Scientist: How does a nanobody grip a surface where acidic and basic side chains sit right beside greasy ones? That is the problem posed by this site on a DUF7344 domain-containing protein from Haloarculaceae.

The target sequence is MTQIHSDTDGTLVGAVELTDSDRHRLLTDERRRIALDVLSDRPGPVHLDELATEVATRESDTAMADPSAVERAAIALHHNHLPRLAASDIVEYDPETRQVH

The starting nanobody is QVQLQESGGGLVQPGGSLRLSCTASESSGIIVIMGWYRQISGKERELVARINRVGGKTDYSDSVKGRFTITRDNTKNTVYLQMNSLKRGDTAVYYCNAVDLLGDDLDNIWGQGTQVTVSS

Predicted complex (target, then binder):
């Protein structure tokens, strides 16, 4: 991503007021990073439901994510993140079995 | 910017062995693939072996299958290439490659290259 340098008022990036598009991109990148970390820690295939649960849990910084957060993560992983990672040969994803390798 | 530190090249007799290693510096993204390419004099750089961070999937060129083994130590951000049964045709400059994912961008990082010479 970008080398964001927020120096106009001497505060952190938040003081520069990110656009809605920039905020969405940053959140999407974090979810993808978490997913890769989870997958890298596992010795074998991981089912989408398990991956989504772990991703949502880490995003919420709680012991357990609520079901709607898990569902939203699963949708984003299934339709966006895993297909993109698979297209780049970073992971293998079978959308019918929903297994990630 | 991620930087790669390569080592292990040199001169070896046919039938001999060498072990290459490559360590990646800390990344603000995630290094998702590491591997080795080689450039035989007068030819284009070609894949030798690569290994995925997720699942440890490996790919080898046909010319090295059964003789070369790639492994990865995620705790050290290091990839190794064990080269056995070396042949004169394996003489080349070997380059470490890392694919760093930051946001939506894939960034290919290359090492400086290390010479492997197989000669009597």
């Amino acid at each position: 991503m970008t080398q964001i340098h927020s120096d106009t008022d001497g505060t952190l990036v938040g003081a520069v007021e990110l656009t809605d598009s920039d905020r969405h991109r940053l959140l999407t990148d974090e979810r993808r990073r978490i997913a890769l970390d989870v997958l890298s820690d596992r010795p074998g295939p991981v089912h989408l439901d398990e991956l989504a649960t772990e991703v949502a849990t880490r995003e919420s910084d709680t012991a357990m994510a609520d079901p709607s957060a898990v569902e939203r993560a699963a949708i984003a992983l299934h339709h966006n993140h895993l297909p993109r990672l698979a297209a780049s040969d970073i992971v293998e994803y079978d959308p019918e079995t929903r297994q990630v390798h | 910017q991620v930087q790669l530190q390569e080592s292990g090249g040199g001169l070896v007799q046919p039938g001999g062995s060498l072990r290459l290693s490559c360590t990646a510096s800390e990344s603000s993204g995630i290094i998702v693939i590491m591997g080795w390419y080689r450039q035989i004099s007068g030819k284009e750089r070609e894949l030798v072996a690569r290994i995925n961070r997720v699942g440890g999937k490996t790919d080898y060129s046909d010319s090295v299958k059964g003789r070369f083994t790639i492994t990865r130590d995620n705790t050290k951000n290091t990839v190794y290439l064990q080269m056995n049964s070396l042949k004169r045709g394996d003489t080349a400059v070997y380059y470490c490659n890392a694919v760093d994912l930051l946001g939506d961008d894939l960034d290919n990082i290359w090492g400086q290259g290390t010479q492997v010479t197989v000669s009597s």

Colleague: It has to cover the nonpolar patches without stranding the charges around them. The structures here are modeled, so every binding effect is a prediction rather than a measurement. Numbering runs sequentially along each chain, not by an antibody scheme.

Scientist: The first trial is p.Leu102Ser, in the binder's CDR3, where the leucine has no lasting contact with the target. What happens?

Colleague: It ties with the starting design in silico. Serine finds no partner either, so leucine stays.

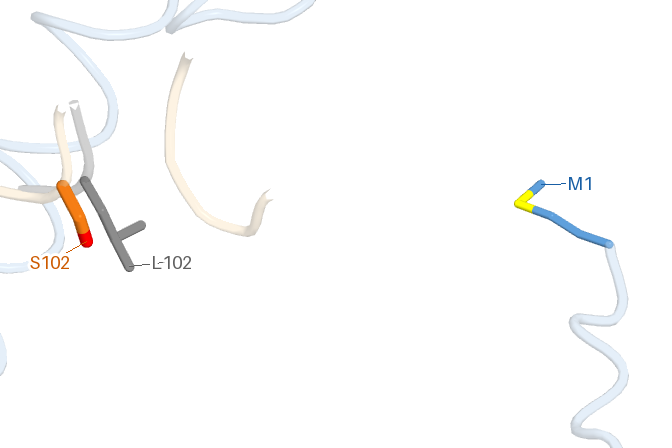
The p.Leu102Ser mutation near target Met1, with the old side chain gray, the new one orange and the target blue. Throughout, dashed lines are the polar contacts of just the one model drawn; the description keeps to bonds found in a majority of the models.

Scientist: And p.Leu102Thr, at that same unengaged position?

Colleague: Again the prediction is level. Threonine also makes no stable contact and is not kept.

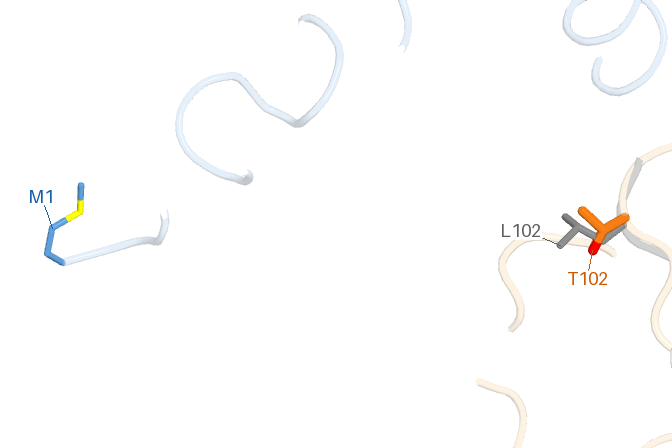
The p.Leu102Thr mutation, with target Met1.

Scientist: In CDR2, binder Asn52 hydrogen-bonds to the backbone of target Asp89 and Ile90. What about p.Asn52Arg?

Colleague: It outperforms the starting design in silico and becomes the best design so far. Arginine forms a salt bridge with target Asp89 and lies along Ile90, Val91 and Glu92. It probably suits this stretch because its long stem can cover nonpolar surface while its positive tip meets an acid.

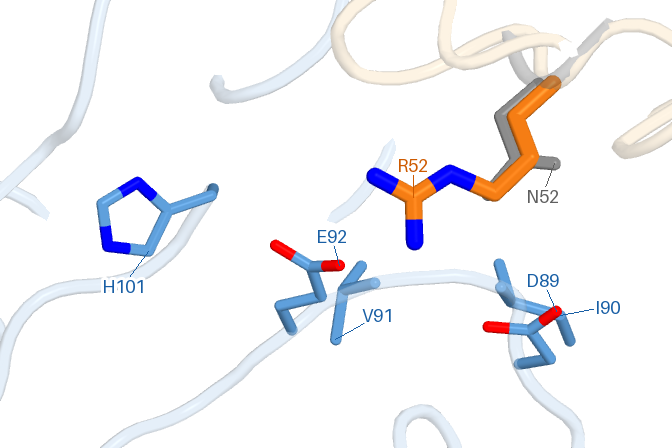
The p.Asn52Arg mutation, with target Asp89, Ile90, Val91, Glu92 and His101.

Scientist: Binder Leu106, in CDR3, only grazes target Ser88 and Ile90. How does p.Leu106Glu fare?

Colleague: It matches the best design so far in silico and is set aside. Glutamate hydrogen-bonds to target Ser88, perhaps gaining no more than it pays to shed water.

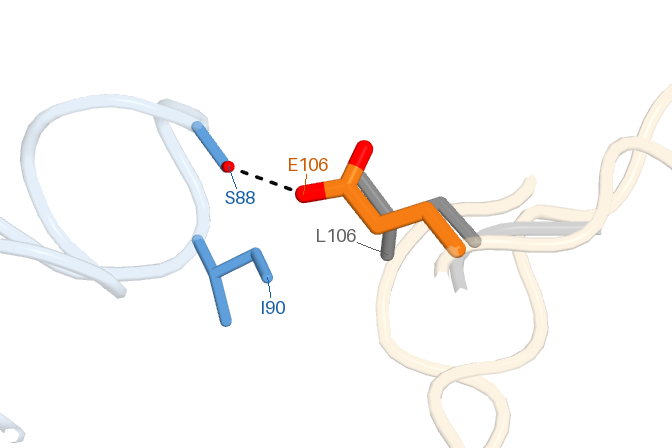
The p.Leu106Glu mutation, with target Ser88 and Ile90.

Scientist: What does p.Arg52Met do, replacing the arginine that pairs with target Asp89 and rests on Ile90 through Glu92?

Colleague: It underperforms by a wide margin in silico. The complex has no reliable modeled arrangement, so I can't describe new contacts. Methionine is long and flexible but neutral, which suggests that length cannot substitute for the charge.

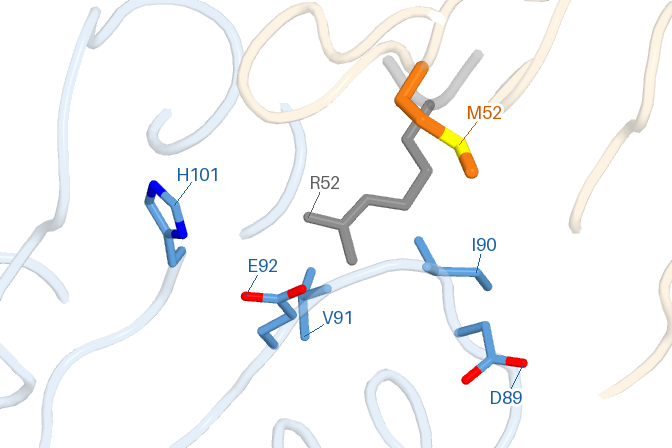
The p.Arg52Met mutation, with target Asp89 through Glu92 and His101.

Scientist: In CDR1, binder Ser28 hydrogen-bonds through its backbone to target Arg33. Does p.Ser28Arg matter?

Colleague: There is no real change in silico, and serine remains. Arginine makes the same bond, which needs no particular side chain.

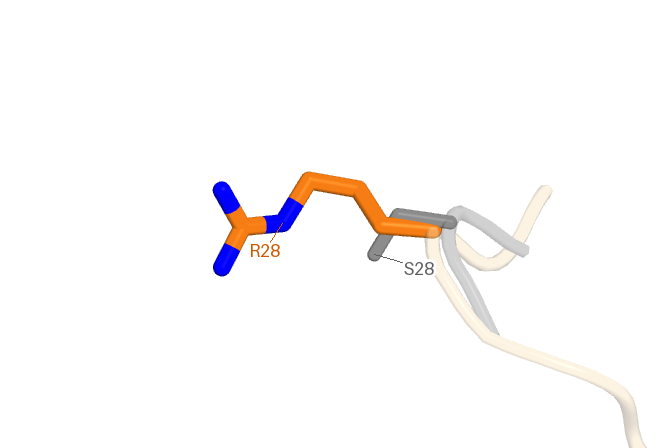
The p.Ser28Arg mutation, with no target residue near enough to draw.

Scientist: Binder Val54, in CDR2, nestles against target Leu39 and Val91. What about the similarly shaped p.Val54Thr?

Colleague: That underperforms the best design so far in silico. Threonine keeps target Leu39 and hydrogen-bonds to the Ile90 backbone, but loses Val91. Binder Arg52 gains a bond to the backbone of target His101, while binder Arg53 stops packing against target Ser40. A hydroxyl seems a poor exchange for a methyl in this nonpolar spot.

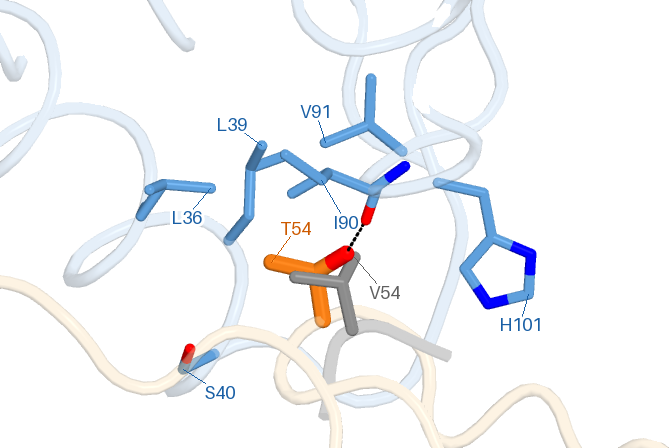
The p.Val54Thr mutation, with target Leu36, Leu39, Ser40, Ile90, Val91 and His101.

Scientist: And p.Arg52Thr, in place of the arginine with its salt bridge to target Asp89 and its packing alongside?

Colleague: In silico, threonine underperforms arginine. It just brushes target Asp89 and Ile90. A close approach between binder Asp59 and target Asp89, both negative, disappears, but that relief apparently cannot repay the lost reach and charge.

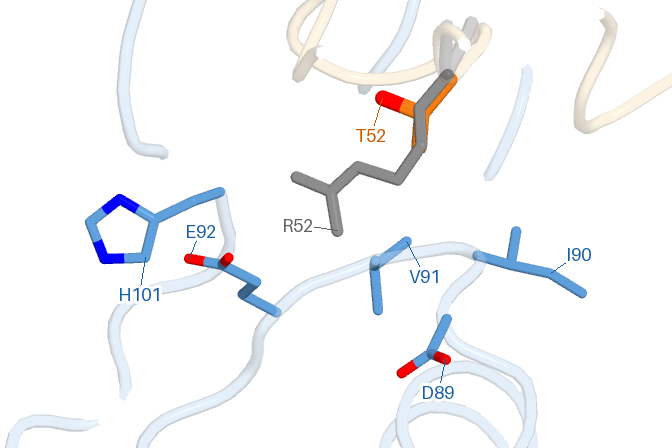
The p.Arg52Thr mutation, with target Asp89 through Glu92 and His101.

Scientist: In the best design so far, CDR3's Leu101 lightly touches target Arg32, Leu36, Leu85 and Ile90. What comes of p.Leu101Met?

Colleague: The two are on a par in silico, so leucine stays. Methionine settles against target Arg32, Leu36 and Leu85, but binder Ile30 loses its packing on target Arg33. The gain and loss may cancel.

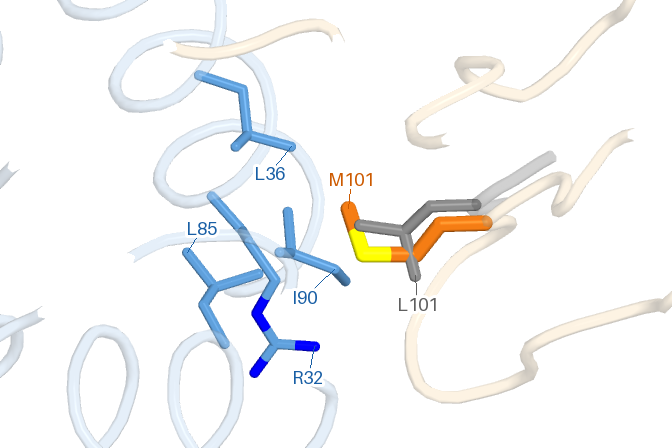
The p.Leu101Met mutation, with target Arg32, Leu36, Leu85 and Ile90.

Scientist: Now take p.Met34Lys/p.Leu101Met/p.Leu106Glu. Binder Met34, in CDR1, has no persistent contact, and the two leucines have only the glancing ones we described.

Colleague: Together they outperform the best design so far in silico, and all three are carried forward. Lys34 hydrogen-bonds to the backbone of target Ser88, and Glu106 also bonds to that serine. Met101 packs against target Arg84, Leu85, Ser88 and Ile90, with a backbone bond to Arg32. Binder Arg52 adds packing on target Asp89 and a salt bridge to Glu92.

Binder Ile30 moves from target Leu36 to Arg32, binder Arg50 loses its salt bridge to target Asp89, and binder Arg53 loses packing on target Ser40. The mutations at 101 and 106 were each neutral alone, but Lys34 is never tested alone, so the gain could come from it or from the combination.

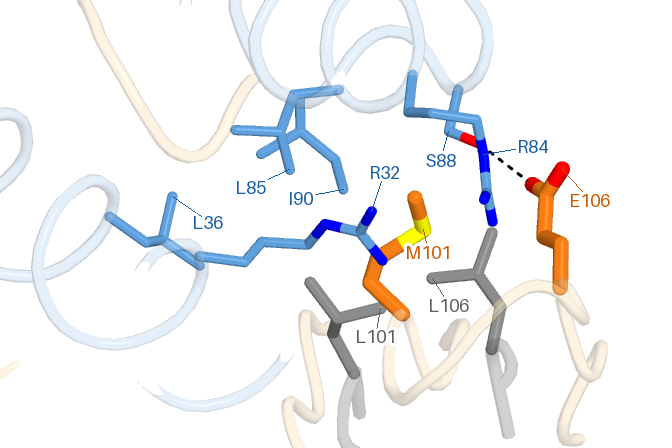
The p.Leu101Met and p.Leu106Glu mutations, with target Arg32, Leu36, Arg84, Leu85, Ser88 and Ile90.

Scientist: Binder Asp104 now hydrogen-bonds through its backbone to target Arg84. What if p.Asp104Arg reverses its charge?

Colleague: The result underperforms in silico. The new arginine has no settled contact. Binder Met101 loses target Arg84, while binder Ile30 and Gly103 both lose target Arg32. A positive charge facing those arginines plausibly pushes the loop away.

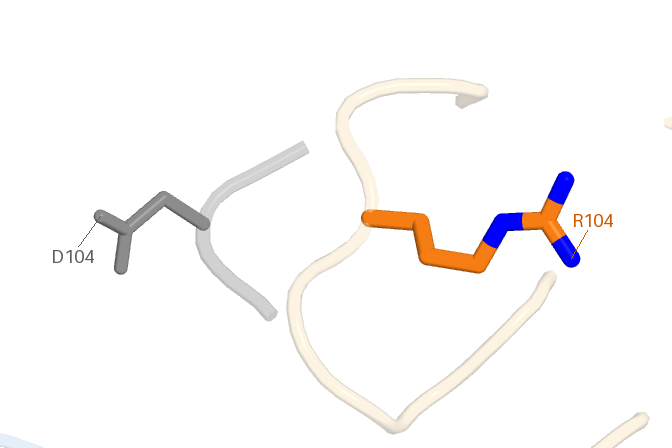
The p.Asp104Arg mutation, with the old binder laid onto the new pose and no target residue near enough to draw.

Scientist: Binder Arg52 now bridges to both target Asp89 and Glu92 and packs along Asp89 through Val91. How does p.Arg52Ile compare?

Colleague: It underperforms severely in silico. Isoleucine rests on target Asp89 and Ile90 but cannot pair with either acid. Binder Lys57 picks up target Glu92, apparently without compensating. As with methionine and threonine, the missing charge is a likely cause.

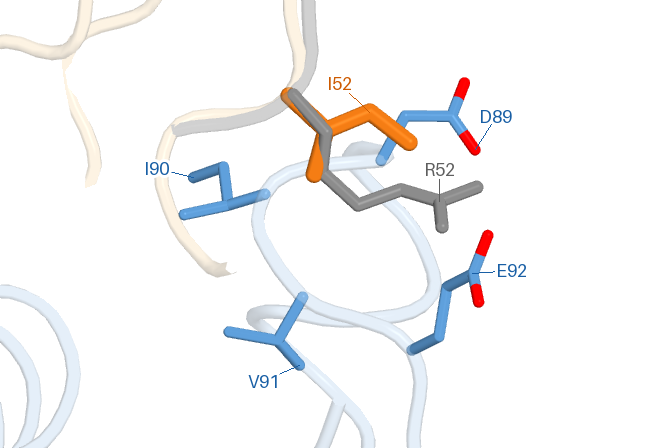
The p.Arg52Ile mutation, with target Asp89, Ile90, Val91 and Glu92.

Scientist: In CDR1, binder Val32 sits against target Ile90. What about p.Val32Phe?

Colleague: Phenylalanine heavily underperforms valine in silico, and no trustworthy binding pose emerges. The ring may be too large for the space, though there are no contacts to confirm that.

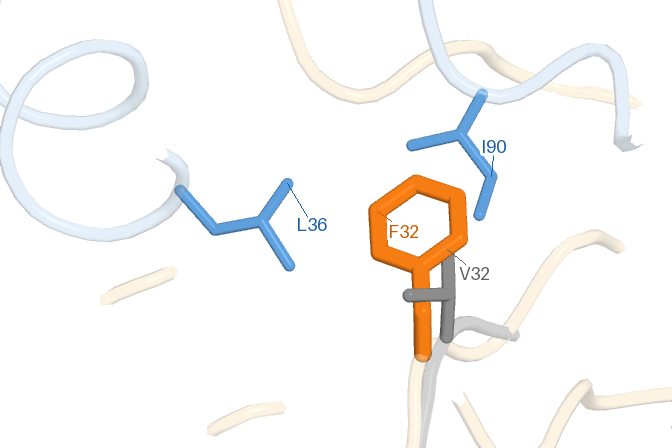
The p.Val32Phe mutation, with target Leu36 and Ile90.

Scientist: In the best design so far, binder Leu102 leans on target Asp29. What does p.Leu102Ser do here?

Colleague: Here it outperforms leucine in silico and is kept. Serine only skims target Asp29 and Arg32, while binder Glu106 trades its bond to target Ser88 for a salt bridge with Arg84. Removing a greasy group from beside an acid may let the loop settle. That would also explain why serine and threonine made no difference earlier, when this position was not engaged.

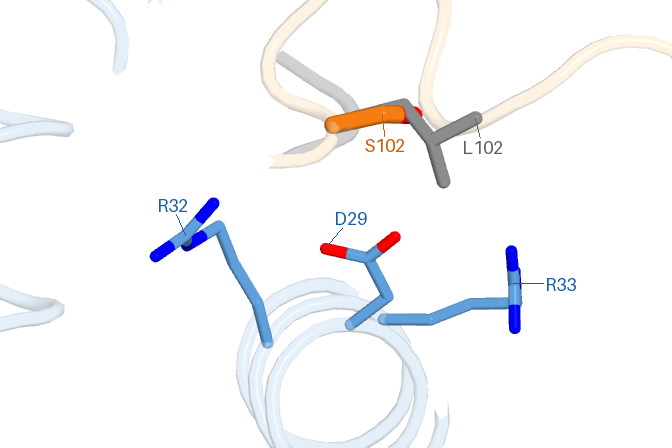
The p.Leu102Ser mutation, with target Asp29, Arg32 and Arg33.

Scientist: Binder Val54 still touches target Leu39 and Val91, and shares a backbone-to-backbone hydrogen bond with Ile90. What happens with p.Val54Trp?

Colleague: In silico it underperforms the best design so far, and greatly. Tryptophan spreads across target Leu36, Leu39, Ser40, Ile90 and Val91. Binder Arg53 swaps its packing on target Ile90 for a backbone bond, binder Lys57 pairs with target Glu92, and binder Ile30 loses target Arg32. The bulk probably displaces the binder despite the wider contact. Taken with threonine, this suggests a position that needs to be both small and nonpolar.

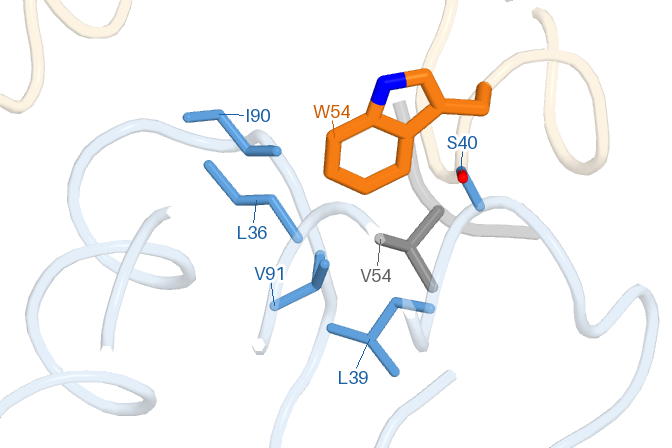
The p.Val54Trp mutation, with the old binder laid onto the new pose, beside target Leu36, Leu39, Ser40, Ile90 and Val91.

Scientist: The backbone of binder Gly103 hydrogen-bonds to target Asp29, Arg32 and Arg84. How does p.Gly103His fare?

Colleague: Histidine underperforms in silico. Those bonds give way to faint contact with target Arg25 and Arg32, and binder Glu106 loses its salt bridge to target Arg84. Glycine likely permits a close approach or backbone turn that histidine hinders.

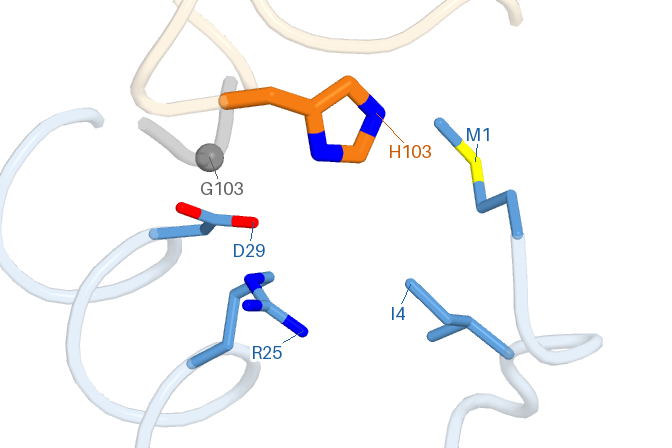
The p.Gly103His mutation, with target Met1, Ile4, Arg25 and Asp29.

Scientist: And p.Ser102Asp, where the serine makes light contact with target Asp29 and Arg32?

Colleague: That mutation underperforms the best design so far in silico. It puts a negative charge close to target Asp29, and repulsion is the likely cost. Binder Met101 also loses target Ser88, although binder Val54 gains contact with target His101.

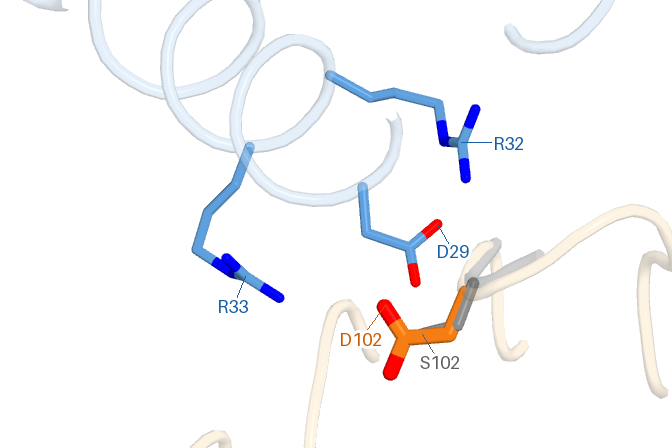
The p.Ser102Asp mutation, with target Asp29, Arg32 and Arg33.

Scientist: Which design is best overall?

Colleague: The one carrying p.Met34Lys/p.Asn52Arg/p.Leu101Met/p.Leu102Ser/p.Leu106Glu. It far outperforms the starting nanobody in silico, and its interface is predicted with confidence.

Its sequence is QVQLQESGGGLVQPGGSLRLSCTASESSGIIVIKGWYRQISGKERELVARIRRVGGKTDYSDSVKGRFTITRDNTKNTVYLQMNSLKRGDTAVYYCNAVDMSGDDEDNIWGQGTQVTVSS

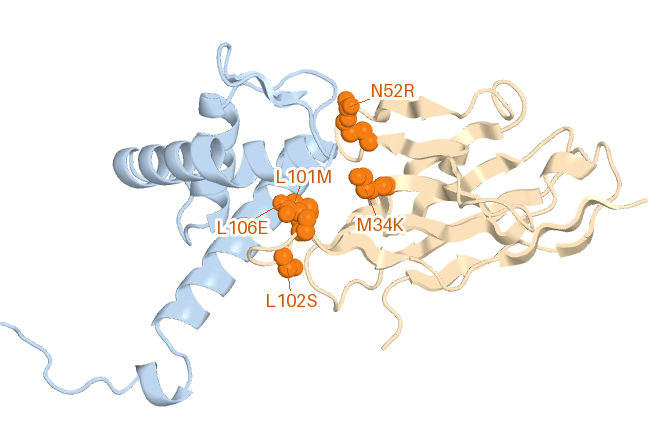
The whole final complex, with the target pale blue, the binder pale orange and the side chains that differ from the start as orange spheres.

Scientist: So what does this target want from a binder?

Colleague: The predictions favor a long, positive side chain at binder position 52, spanning target Asp89 and Glu92. They favor compact nonpolar residues at binder positions 32, against target Ile90, and 54, against target Leu39 and Val91. Binder Ile30 and Arg53 also contact the helix running from target Asp29 to Ser40, though neither is varied.

In CDR3, they favor a small neutral residue at 102, glycine at 103 and aspartate over arginine at 104, next to target Asp29, Arg32 and Arg84. Binder Lys34, Met101 and Glu106, which engage the helix from target Arg84 to Ser88, are supported only as a set. On the binder, the predictions argue against losing the charge at 52, adding bulk at 32, 54 or 103, putting a hydroxyl at 54, and setting like charges face to face with the target at 102 or 104.